# Side-chain replacements in an antibody Fv designed against glutathione peroxidase

The starting design was an antibody Fv that sat against the strands and loops of its target, glutathione peroxidase (possibly a single domain of it), using CDRs from both chains. All structures and binding effects described here were computed, and none was measured.

Target sequence: MSDTPPDRLSSDPRSPFHNAEAMDRGVGIRFNGVERDNVEEYCISEGWVRVPVGKSKDRRGNPMTMKVKGTVEAWFRSPSAE

Starting design: VH: QVQLQESGPGLVKPSETLSLTCTVSGFSMSDDFLHWVRQAPGKGLEWLGVIFDPGLINYNTPFTSRLTISVDTSKNQFSLKLSSVTAADTAVYYCARLHKNAFDHWGQGTLVTVSS VL: EIVLTQSPDFQSVTPKEKVTITCRASQSVGDLLHWYQQKPDQSPKLLIKHADELESGIPSRFSGSGSGTDFTLTINSLEAEDAATYYCQQDDDLPVTFGQGTKLEIK

Modelled complex:
């Protein structure tokens, strides 16, 4: 188990970037120096977060989102359960 | 019954600051956010920016040094300041609500002319 | 920045004929492409959202299609009141961008 969250992580279980183990541990995210709890997806190396646009949903019931570029940091909130 | 109304001076002198307010009703500002868009006479639509919250603001790149967008939730007001204006900033200025990823409500627009 | 290029810039059209306007994105926007109508001295009016979803209150002669980079707005039987400028818009990535517009006039 890595002590560092994935470079890219999505909360959408159908995404290729979903990671059940990471989601189970909880991931803290800081964007441009501010901790965020409303991030649907991030990528550290490309430098963006995807955030909901209000409470809107798409036709499939998924959050409507918008990608915003900036500096991303991530950390696990709890250690791996062993 | 979503309503958006731009207000502010229609004439601004070069090098001064353009200041506009959008007053909103019929929705919660925490649910859907207002964006500023402008349109120079005879030209297309140009997105200016949005504030999601104090730590998540996005300005269109050409405006990052001159544009300030703010919100006063107690007054249901969304504000824009654009400093150091020139004739190129003459435009109709709109506030618009992004809802379900589309701008479904627009203010009526206010023309701001930059002229000596 | 995602550039949206509309075609044509201008079209003079006979009433009751079919009109097609295209919008090409410089990179994929999925289905986050929307169409607006703007008449002189008026605010833009949402016609189609999510590429193909007709907004409530918009006549059924308007339809949209496409995904990814290539999108089309269709007016199946043009009415005189459809003379206007039409814009596509994406919000998949910031900054939000618009196409340059397509002006339709009646012959």
């Amino acid at each position: 188990m890595s002590d560092t969250p994935p470079d890219r992580l999505s909360s959408d279980p159908r995404s290729p970037f979903h990671n059940a183990e990471a989601m189970d541990r909880g991931v803290g995210i800081r964007f441009n120096g501010v901790e965020r709890d409303n991030v649907e997806e991030y990528c550290i190396s490309e430098g963006w977060v995807r955030v909901p646009v209000g409470k809107s949903k798409d036709r499939r019931g998924n959050p409507m989102t918008m990608k915003v570029k900036g500096t991303v940091e991530a950390w696990f909130r709890s250690p791996s359960a062993e | 019954q979503v309503q958006l109304q731009e207000s502010g001076p229609g004439l601004v002198k070069p090098s001064e600051t353009l200041s506009l307010t959008c007053t909103v009703s019929g929705f919660s500002m925490s649910d859907d956010f207002l964006h500023w868009v402008r349109q120079a006479p005879g030209k297309g639509l140009e997105w200016l920016g949005v504030i999601f919250d104090p730590g998540l603001i996005n300005y269109n790149t050409p405006f990052t040094s001159r544009l300030t967008i703010s919100v006063d939730t107690s007054k249901n007001q969304f504000s824009l300041k654009l400093s150091s204006v020139t004739a190129a900033d003459t435009a109709v200025y709109y506030c618009a609500r992004l809802h379900k990823n589309a701008f479904d409500h627009w203010g009526q627009g206010t023309l701001v002319t930059v002229s000596s | 920045e995602i550039v949206l290029t509309q075609s044509p810039d201008f079209q003079s059209v006979t009433p009751k004929e079919k009109v097609t306007i295209t919008c090409r994105a410089s990179q994929s926007v999925g289905d986050l492409l929307h169409w607006y109508q703007q008449k002189p001295d008026q605010s833009p009016k949402l016609l189609i959202k999510h590429a193909d979803e007709l907004e409530s209150g918009i006549p059924s002669r308007f339809s949209g299609s496409g995904s990814g980079t290539d999108f089309t707005l269709t007016i199946n039987s043009l009415e005189a009141e459809d003379a206007a400028t039409y814009y596509c818009q994406q919000d998949d990535d910031l900054p939000v961008t618009f196409g340059q517009g397509t002006k339709l006039e009646i012959k």

Binder residues are labelled heavy or light and numbered sequentially along each chain, not by an antibody scheme.

The starting interface combined nonpolar packing with charge pairing. Heavy F52 lay against target M66 and V68, heavy L56 against target F31, V51 and V68, heavy N101 against target M64, and light L94 against target M66. Salt bridges joined heavy D31 to target K55, heavy D53 to target R36, and light D31 and D52 to target R59.

## 1. Heavy K100L

Heavy K100L, in CDR-H3, left the ranking about where it was. The lysine had made a backbone hydrogen bond to target S56, whereas the leucine only grazed target K57 and M64. Neither that bond nor the positive charge appeared essential, and the starting design was retained.

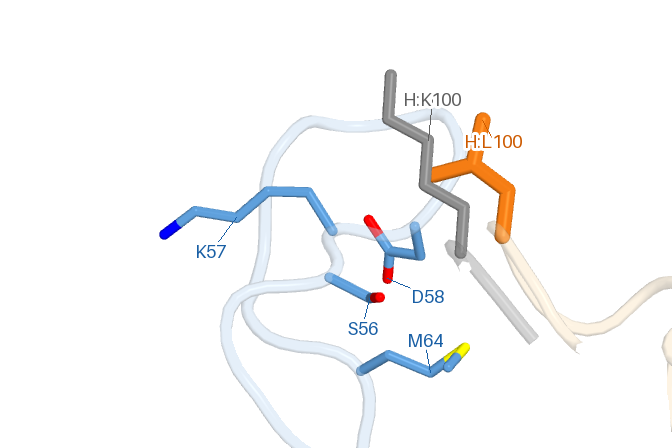
Heavy K100L, with the old side chain in gray, the new one in orange and target S56, K57, D58 and M64 in blue. Each close-up shows one of several predicted models, with close polar atoms joined by dashes; some don't hold up in repeat predictions, and the text doesn't count them.

## 2. Light L32F

With light L32F in CDR-L1, the design ranked about level with the start. Neither side chain made steady contact with the target. Elsewhere, heavy D31 exchanged its contacts with target K55 for a backbone hydrogen bond to target G54, and heavy F33 settled against target V51 and M66. This rearrangement brought no net benefit, and the replacement was dropped.

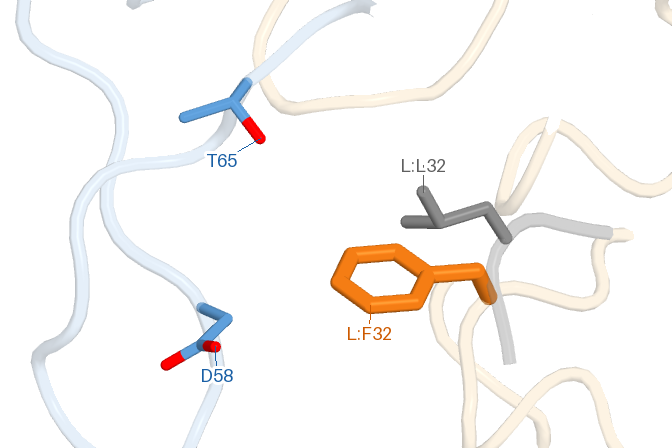
Light L32F, shown with target D58 and T65.

## 3. Light L32H

Light L32H made no appreciable difference to the modelled interaction and was not kept. Histidine, like leucine, found no lasting partner on the target. Aliphatic, aromatic and polar side chains had fared alike here, as expected of a position outside the contact surface.

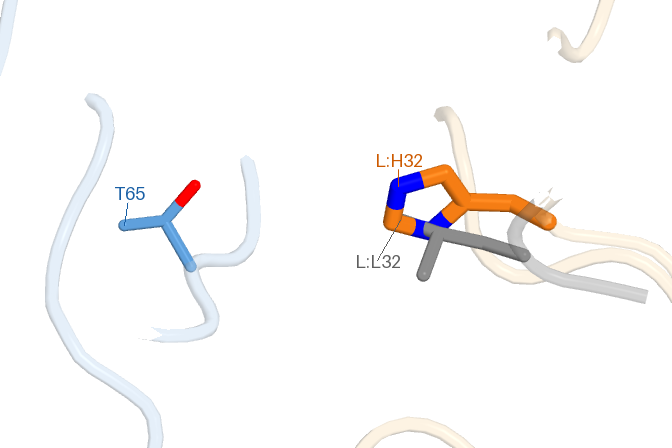
Light L32H, shown with target T65.

## 4. Light H50V and D92P

The pairing of light H50V in CDR-L2 with light D92P in CDR-L3 was computed to be neutral. The histidine had only brushed target R59, while the valine rested against it and made a backbone hydrogen bond to it. The proline came just within reach of target R50, where the aspartate had held no steady contact.

Light D93 also gained a salt bridge to target R50, and heavy N101 moved from target M64 to D58. New contacts did not translate into a higher rank, so neither replacement was kept.

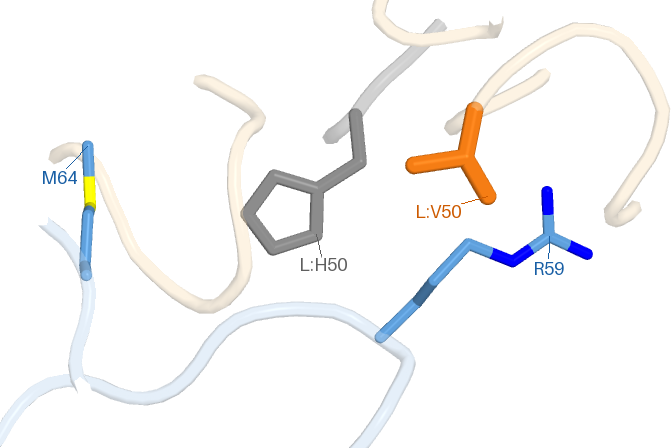
Light H50V, shown with target R59 and M64.

## 5. Light D52N

Light D52N, in CDR-L2, ranked about the same as the start and was set aside. The salt bridge to target R59 became a hydrogen bond. Asparagine resembles aspartate in shape but is uncharged, so the charge seemed dispensable.

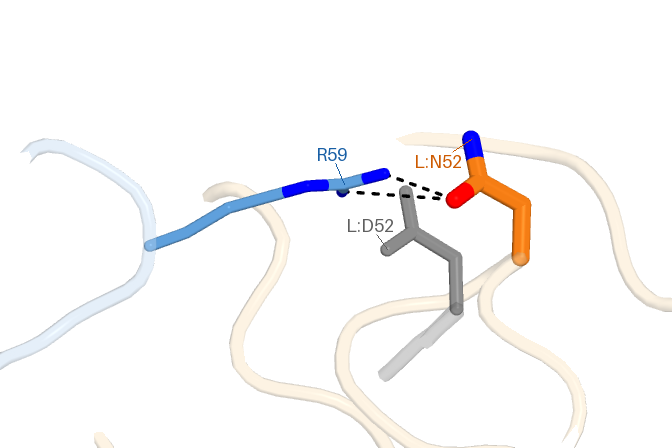
Light D52N, shown with target R59.

## 6. Light D52Q

After light D52Q, the modelled interaction was essentially unchanged. Glutamine lost the salt bridge to target R59 and formed nothing steady in its place. Heavy D31 traded its bonds to target K55 for a backbone hydrogen bond to target S56, and light D93 paired with target K67. Either the lost bridge mattered little or these shifts offset it. The start remained the best design so far.

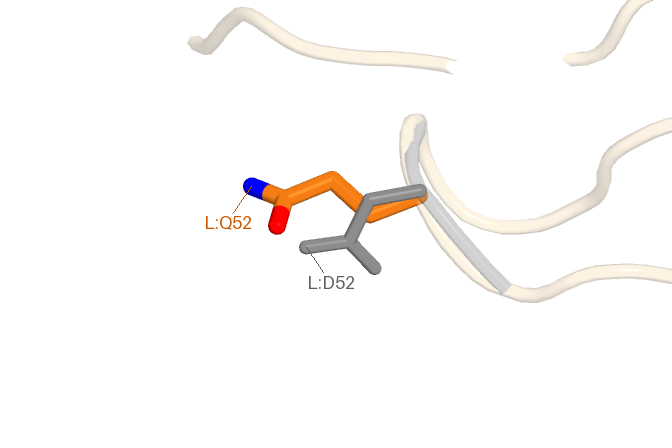
Light D52Q, with the old binder laid onto the new pose and no target residue near enough to draw.

## 7. Heavy D53R and light L32F

Heavy D53R in CDR-H2, combined with light L32F, ranked lower and was discarded. The variant could not be placed reliably on the target, so its contacts were unknown. Light L32F alone had been neutral, which pointed to heavy D53R. The aspartate had paired with target R36, and an arginine would probably turn that attraction into repulsion.

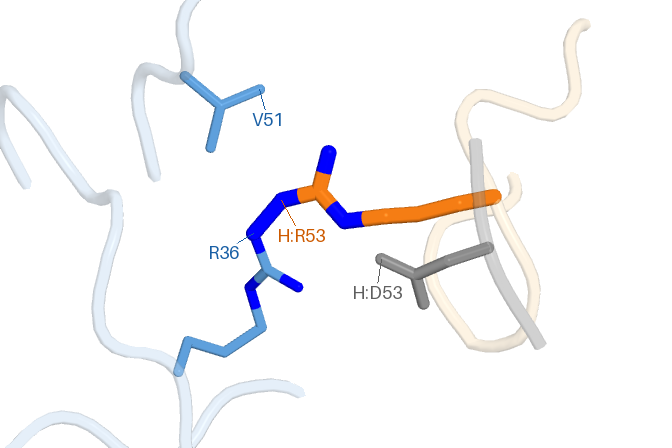
Heavy D53R, shown with target R36 and V51.

## 8. Heavy L98M

Heavy L98M, in CDR-H3, made the modelled interaction much stronger. Leucine had scarcely reached target M66, but methionine packed against both that strand residue and target V53 in a loop. Its longer, unbranched and flexible side chain plausibly fitted this nonpolar patch better.

Heavy D31 also moved from target K55 to G54, and heavy F33 met target V51 and M66. The same shifts had brought no gain in trial 2, suggesting that the methionine's own packing mattered more. This variant became the best design so far.

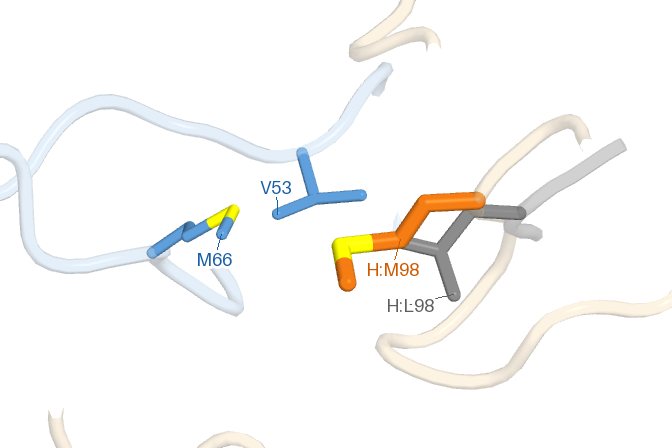
Heavy L98M, shown with target V53 and M66.

## 9. Heavy F52L and light D52S

Together, heavy F52L in CDR-H2 and light D52S were computed to be unfavorable. The phenylalanine had by now only skimmed target N38 and P52, and the leucine held no steady contact. The serine replaced the salt bridge to target R59 with a hydrogen bond.

Heavy L56 lost its packing with target V51, heavy M98 parted from target V53, and light D93 lost a salt bridge to target K69. The aromatic ring may have supported nearby packing, but neither replacement was tested alone. Both were dropped.

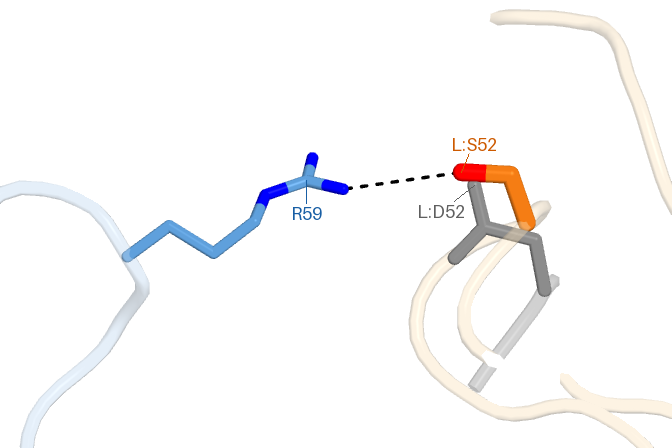
Light D52S, shown with target R59.

## 10. Heavy D32S and N58D

The variant carrying heavy D32S in CDR-H1 and heavy N58D in CDR-H2 ranked far lower and was not kept. The serine gave up a marginal contact with target G54. Heavy D58 preserved the asparagine's packing against target K69 and its hydrogen bond to that residue's backbone, but no longer lay against target V68.

Heavy F33 also left target V68, heavy M98 left target V53, and heavy D31 lost its backbone bond to target G54. A charge beside the nonpolar valine may have been costly, although the two replacements could not be separated.

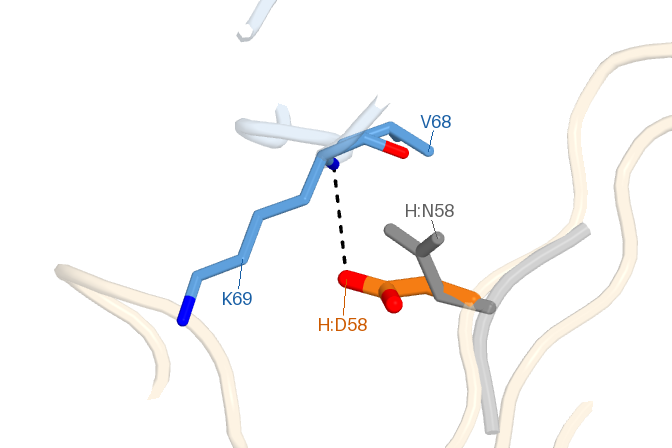
Heavy N58D, shown with target V68 and K69.

## 11. Light D91G

Light D91G, in CDR-L3, was computed to be highly favorable. The aspartate had no steady target contact, and the glycine only grazed target T65 and M66, but the pose shifted. Heavy D31 returned from target G54 to its backbone bond and salt bridge with target K55, while heavy F33 moved from target V51 and M66 to G54.

Direct contacts did not explain so large a gain. Removing a charged side chain, or freeing the backbone, may have let the Fv seat better. The replacement was carried forward with heavy L98M.

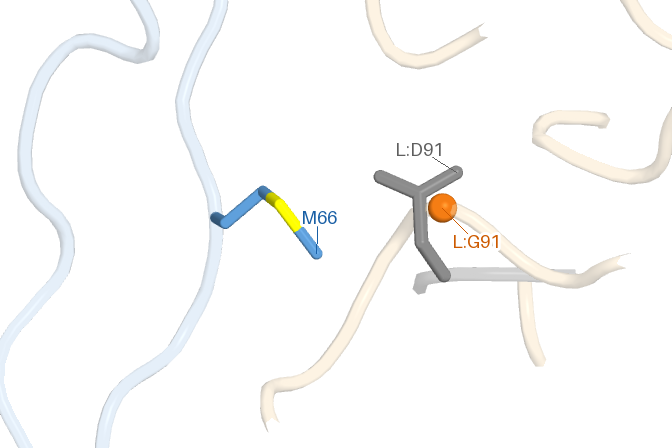
Light D91G, shown with target M66.

## 12. Heavy S30D

Heavy S30D, in CDR-H1, ranked alongside the best design so far and was not adopted. Serine and aspartate both made only glancing contact with target K55. Placing an acid near a lysine was not enough to create a salt bridge.

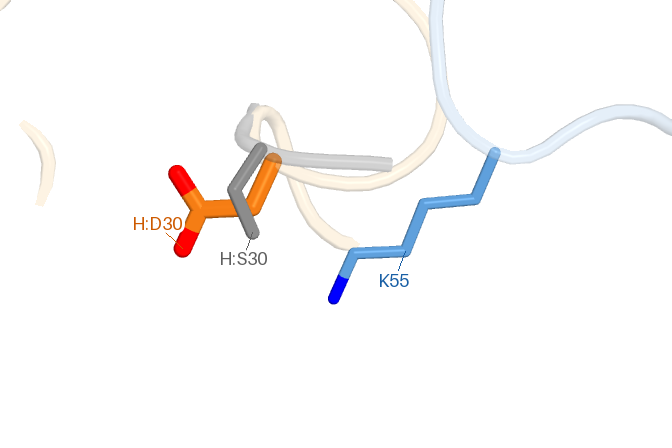
Heavy S30D, shown with target K55.

## 13. Heavy D31L and M98D

With heavy D31L and heavy M98D, the modelled interaction became far weaker, and both were discarded. No dependable pose emerged. Leucine could not reproduce the salt bridge from heavy D31 to target K55, and aspartate would put a charge where heavy M98 had packed against target V53 and M66. Either mismatch, or both, could have caused the decline.

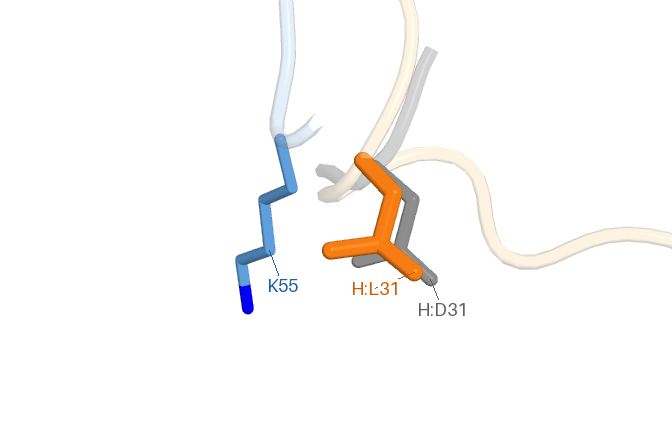
Heavy D31L, shown with target K55 after laying the variant onto the earlier design's pose.

## 14. Heavy S30E

The ranking hardly moved with heavy S30E. Despite its longer reach, glutamate touched target K55 as lightly as serine and aspartate had. Negative charge seemed to offer nothing here, and the serine stayed.

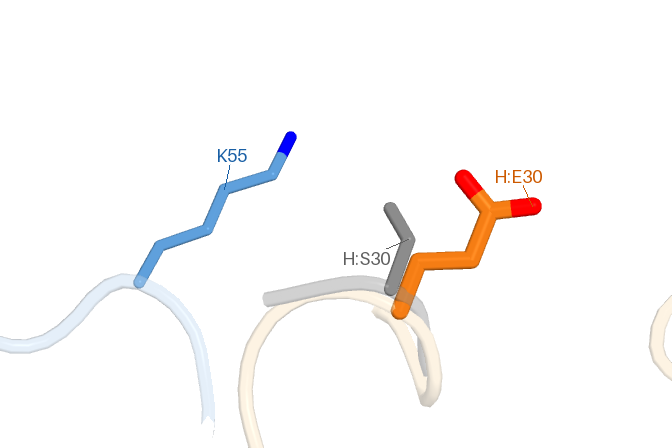
Heavy S30E, shown with target K55.

## 15. Heavy N101G

Heavy N101G, in CDR-H3, was computed to be strongly unfavorable. Asparagine had packed against target V53 and hydrogen-bonded to the backbone of target T65, whereas glycine merely brushed target M64.

Heavy K100 gained a hydrogen bond to the backbone of target K57, and light D52 and E53 engaged target R59, but these did not compensate. The asparagine probably anchored the loop by supplying both packing and a polar partner for the target strand. It was retained.

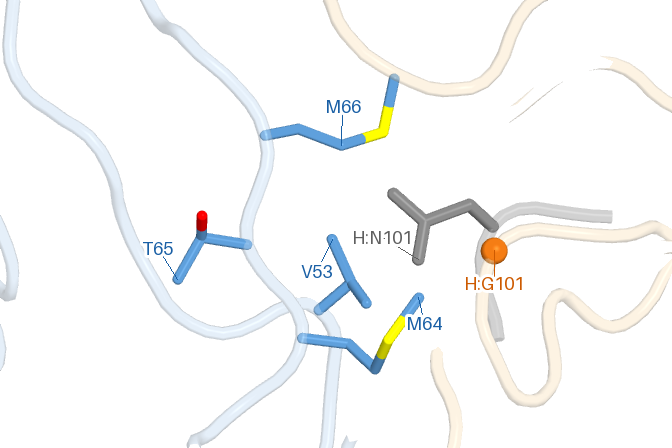
Heavy N101G, shown with target V53, M64, T65 and M66.

## 16. Heavy D32S and light D93L

Combining heavy D32S with light D93L in CDR-L3 left the rank about the same, and neither was kept. The faint contact at heavy position 32 moved from target S56 to G54, and the leucine lay against target K67 as the aspartate had. Heavy H99 lost its hydrogen bond to target S56, and heavy N101 its packing with target V53, at no evident net cost.

This tolerance of heavy D32S hinted that heavy N58D had driven the decline in trial 10, though the backgrounds differed.

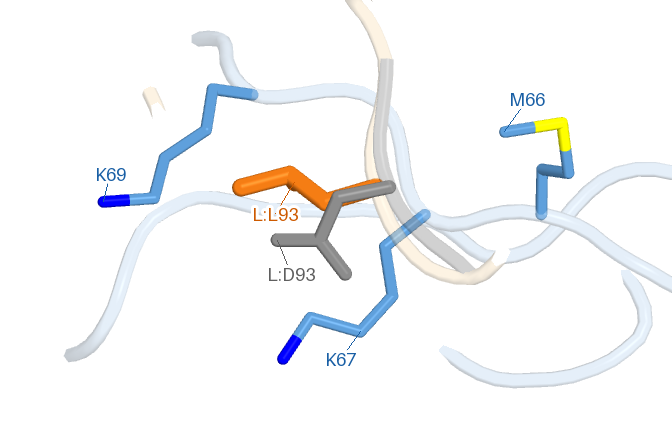
Light D93L, shown with target M66, K67 and K69.

## 17. Heavy N58M and light D93E

Heavy N58M with light D93E ranked higher than the best design so far. Methionine packed against target V68, which the asparagine had only skimmed in this pose. Glutamate kept the aspartate's contact with target K67 and added a salt bridge to target K69, plausibly through its extra length. Both suited the local chemistry and were carried forward, but their separate contributions were unknown.

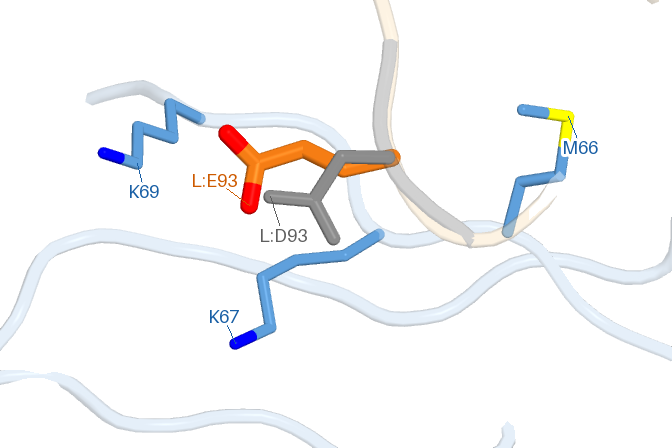
Light D93E, shown with target M66, K67 and K69.

## The final design

The variant from trial 17 was the best overall and ranked far above the start, with a confidently predicted interface. It carried heavy N58M and L98M and light D91G and D93E.

Final design: VH: QVQLQESGPGLVKPSETLSLTCTVSGFSMSDDFLHWVRQAPGKGLEWLGVIFDPGLIMYNTPFTSRLTISVDTSKNQFSLKLSSVTAADTAVYYCARMHKNAFDHWGQGTLVTVSS VL: EIVLTQSPDFQSVTPKEKVTITCRASQSVGDLLHWYQQKPDQSPKLLIKHADELESGIPSRFSGSGSGTDFTLTINSLEAEDAATYYCQQGDELPVTFGQGTKLEIK

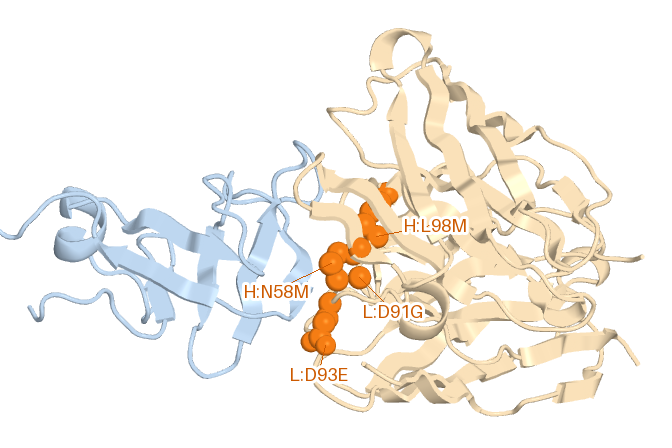
The final complex, with the target in pale blue, the binder in pale orange and side chains differing from the start as orange spheres.

## What this target wants from a binder

The predictions favored nonpolar side chains over the target's valines and methionines. The clearest case was methionine at heavy 98, against target V53 and M66. Heavy F33, F52, L56 and M58 and light L94 extended this packing, together covering target F31, V51, V53, M66 and V68. Also favored were asparagine at heavy 101, bonded to the backbone of target T65, and glycine rather than aspartate at light 91.

Around this core, the best model matched acids to the target's basic residues: heavy D31 to K55, heavy D53 to R36, light D92 to R50 and light E93 to K69. Light D92 and L94 also bonded backbone to backbone with target K67, and heavy H99 and K100 held target S56. Single replacements at heavy 30, light 32 and light 52 made little difference.

The predictions argued against glycine at heavy 101 and probably against arginine at heavy 53. Less certainly, because the evidence came from paired replacements, they disfavored aspartate at heavy 58 or 98 and leucine at heavy 31 or 52.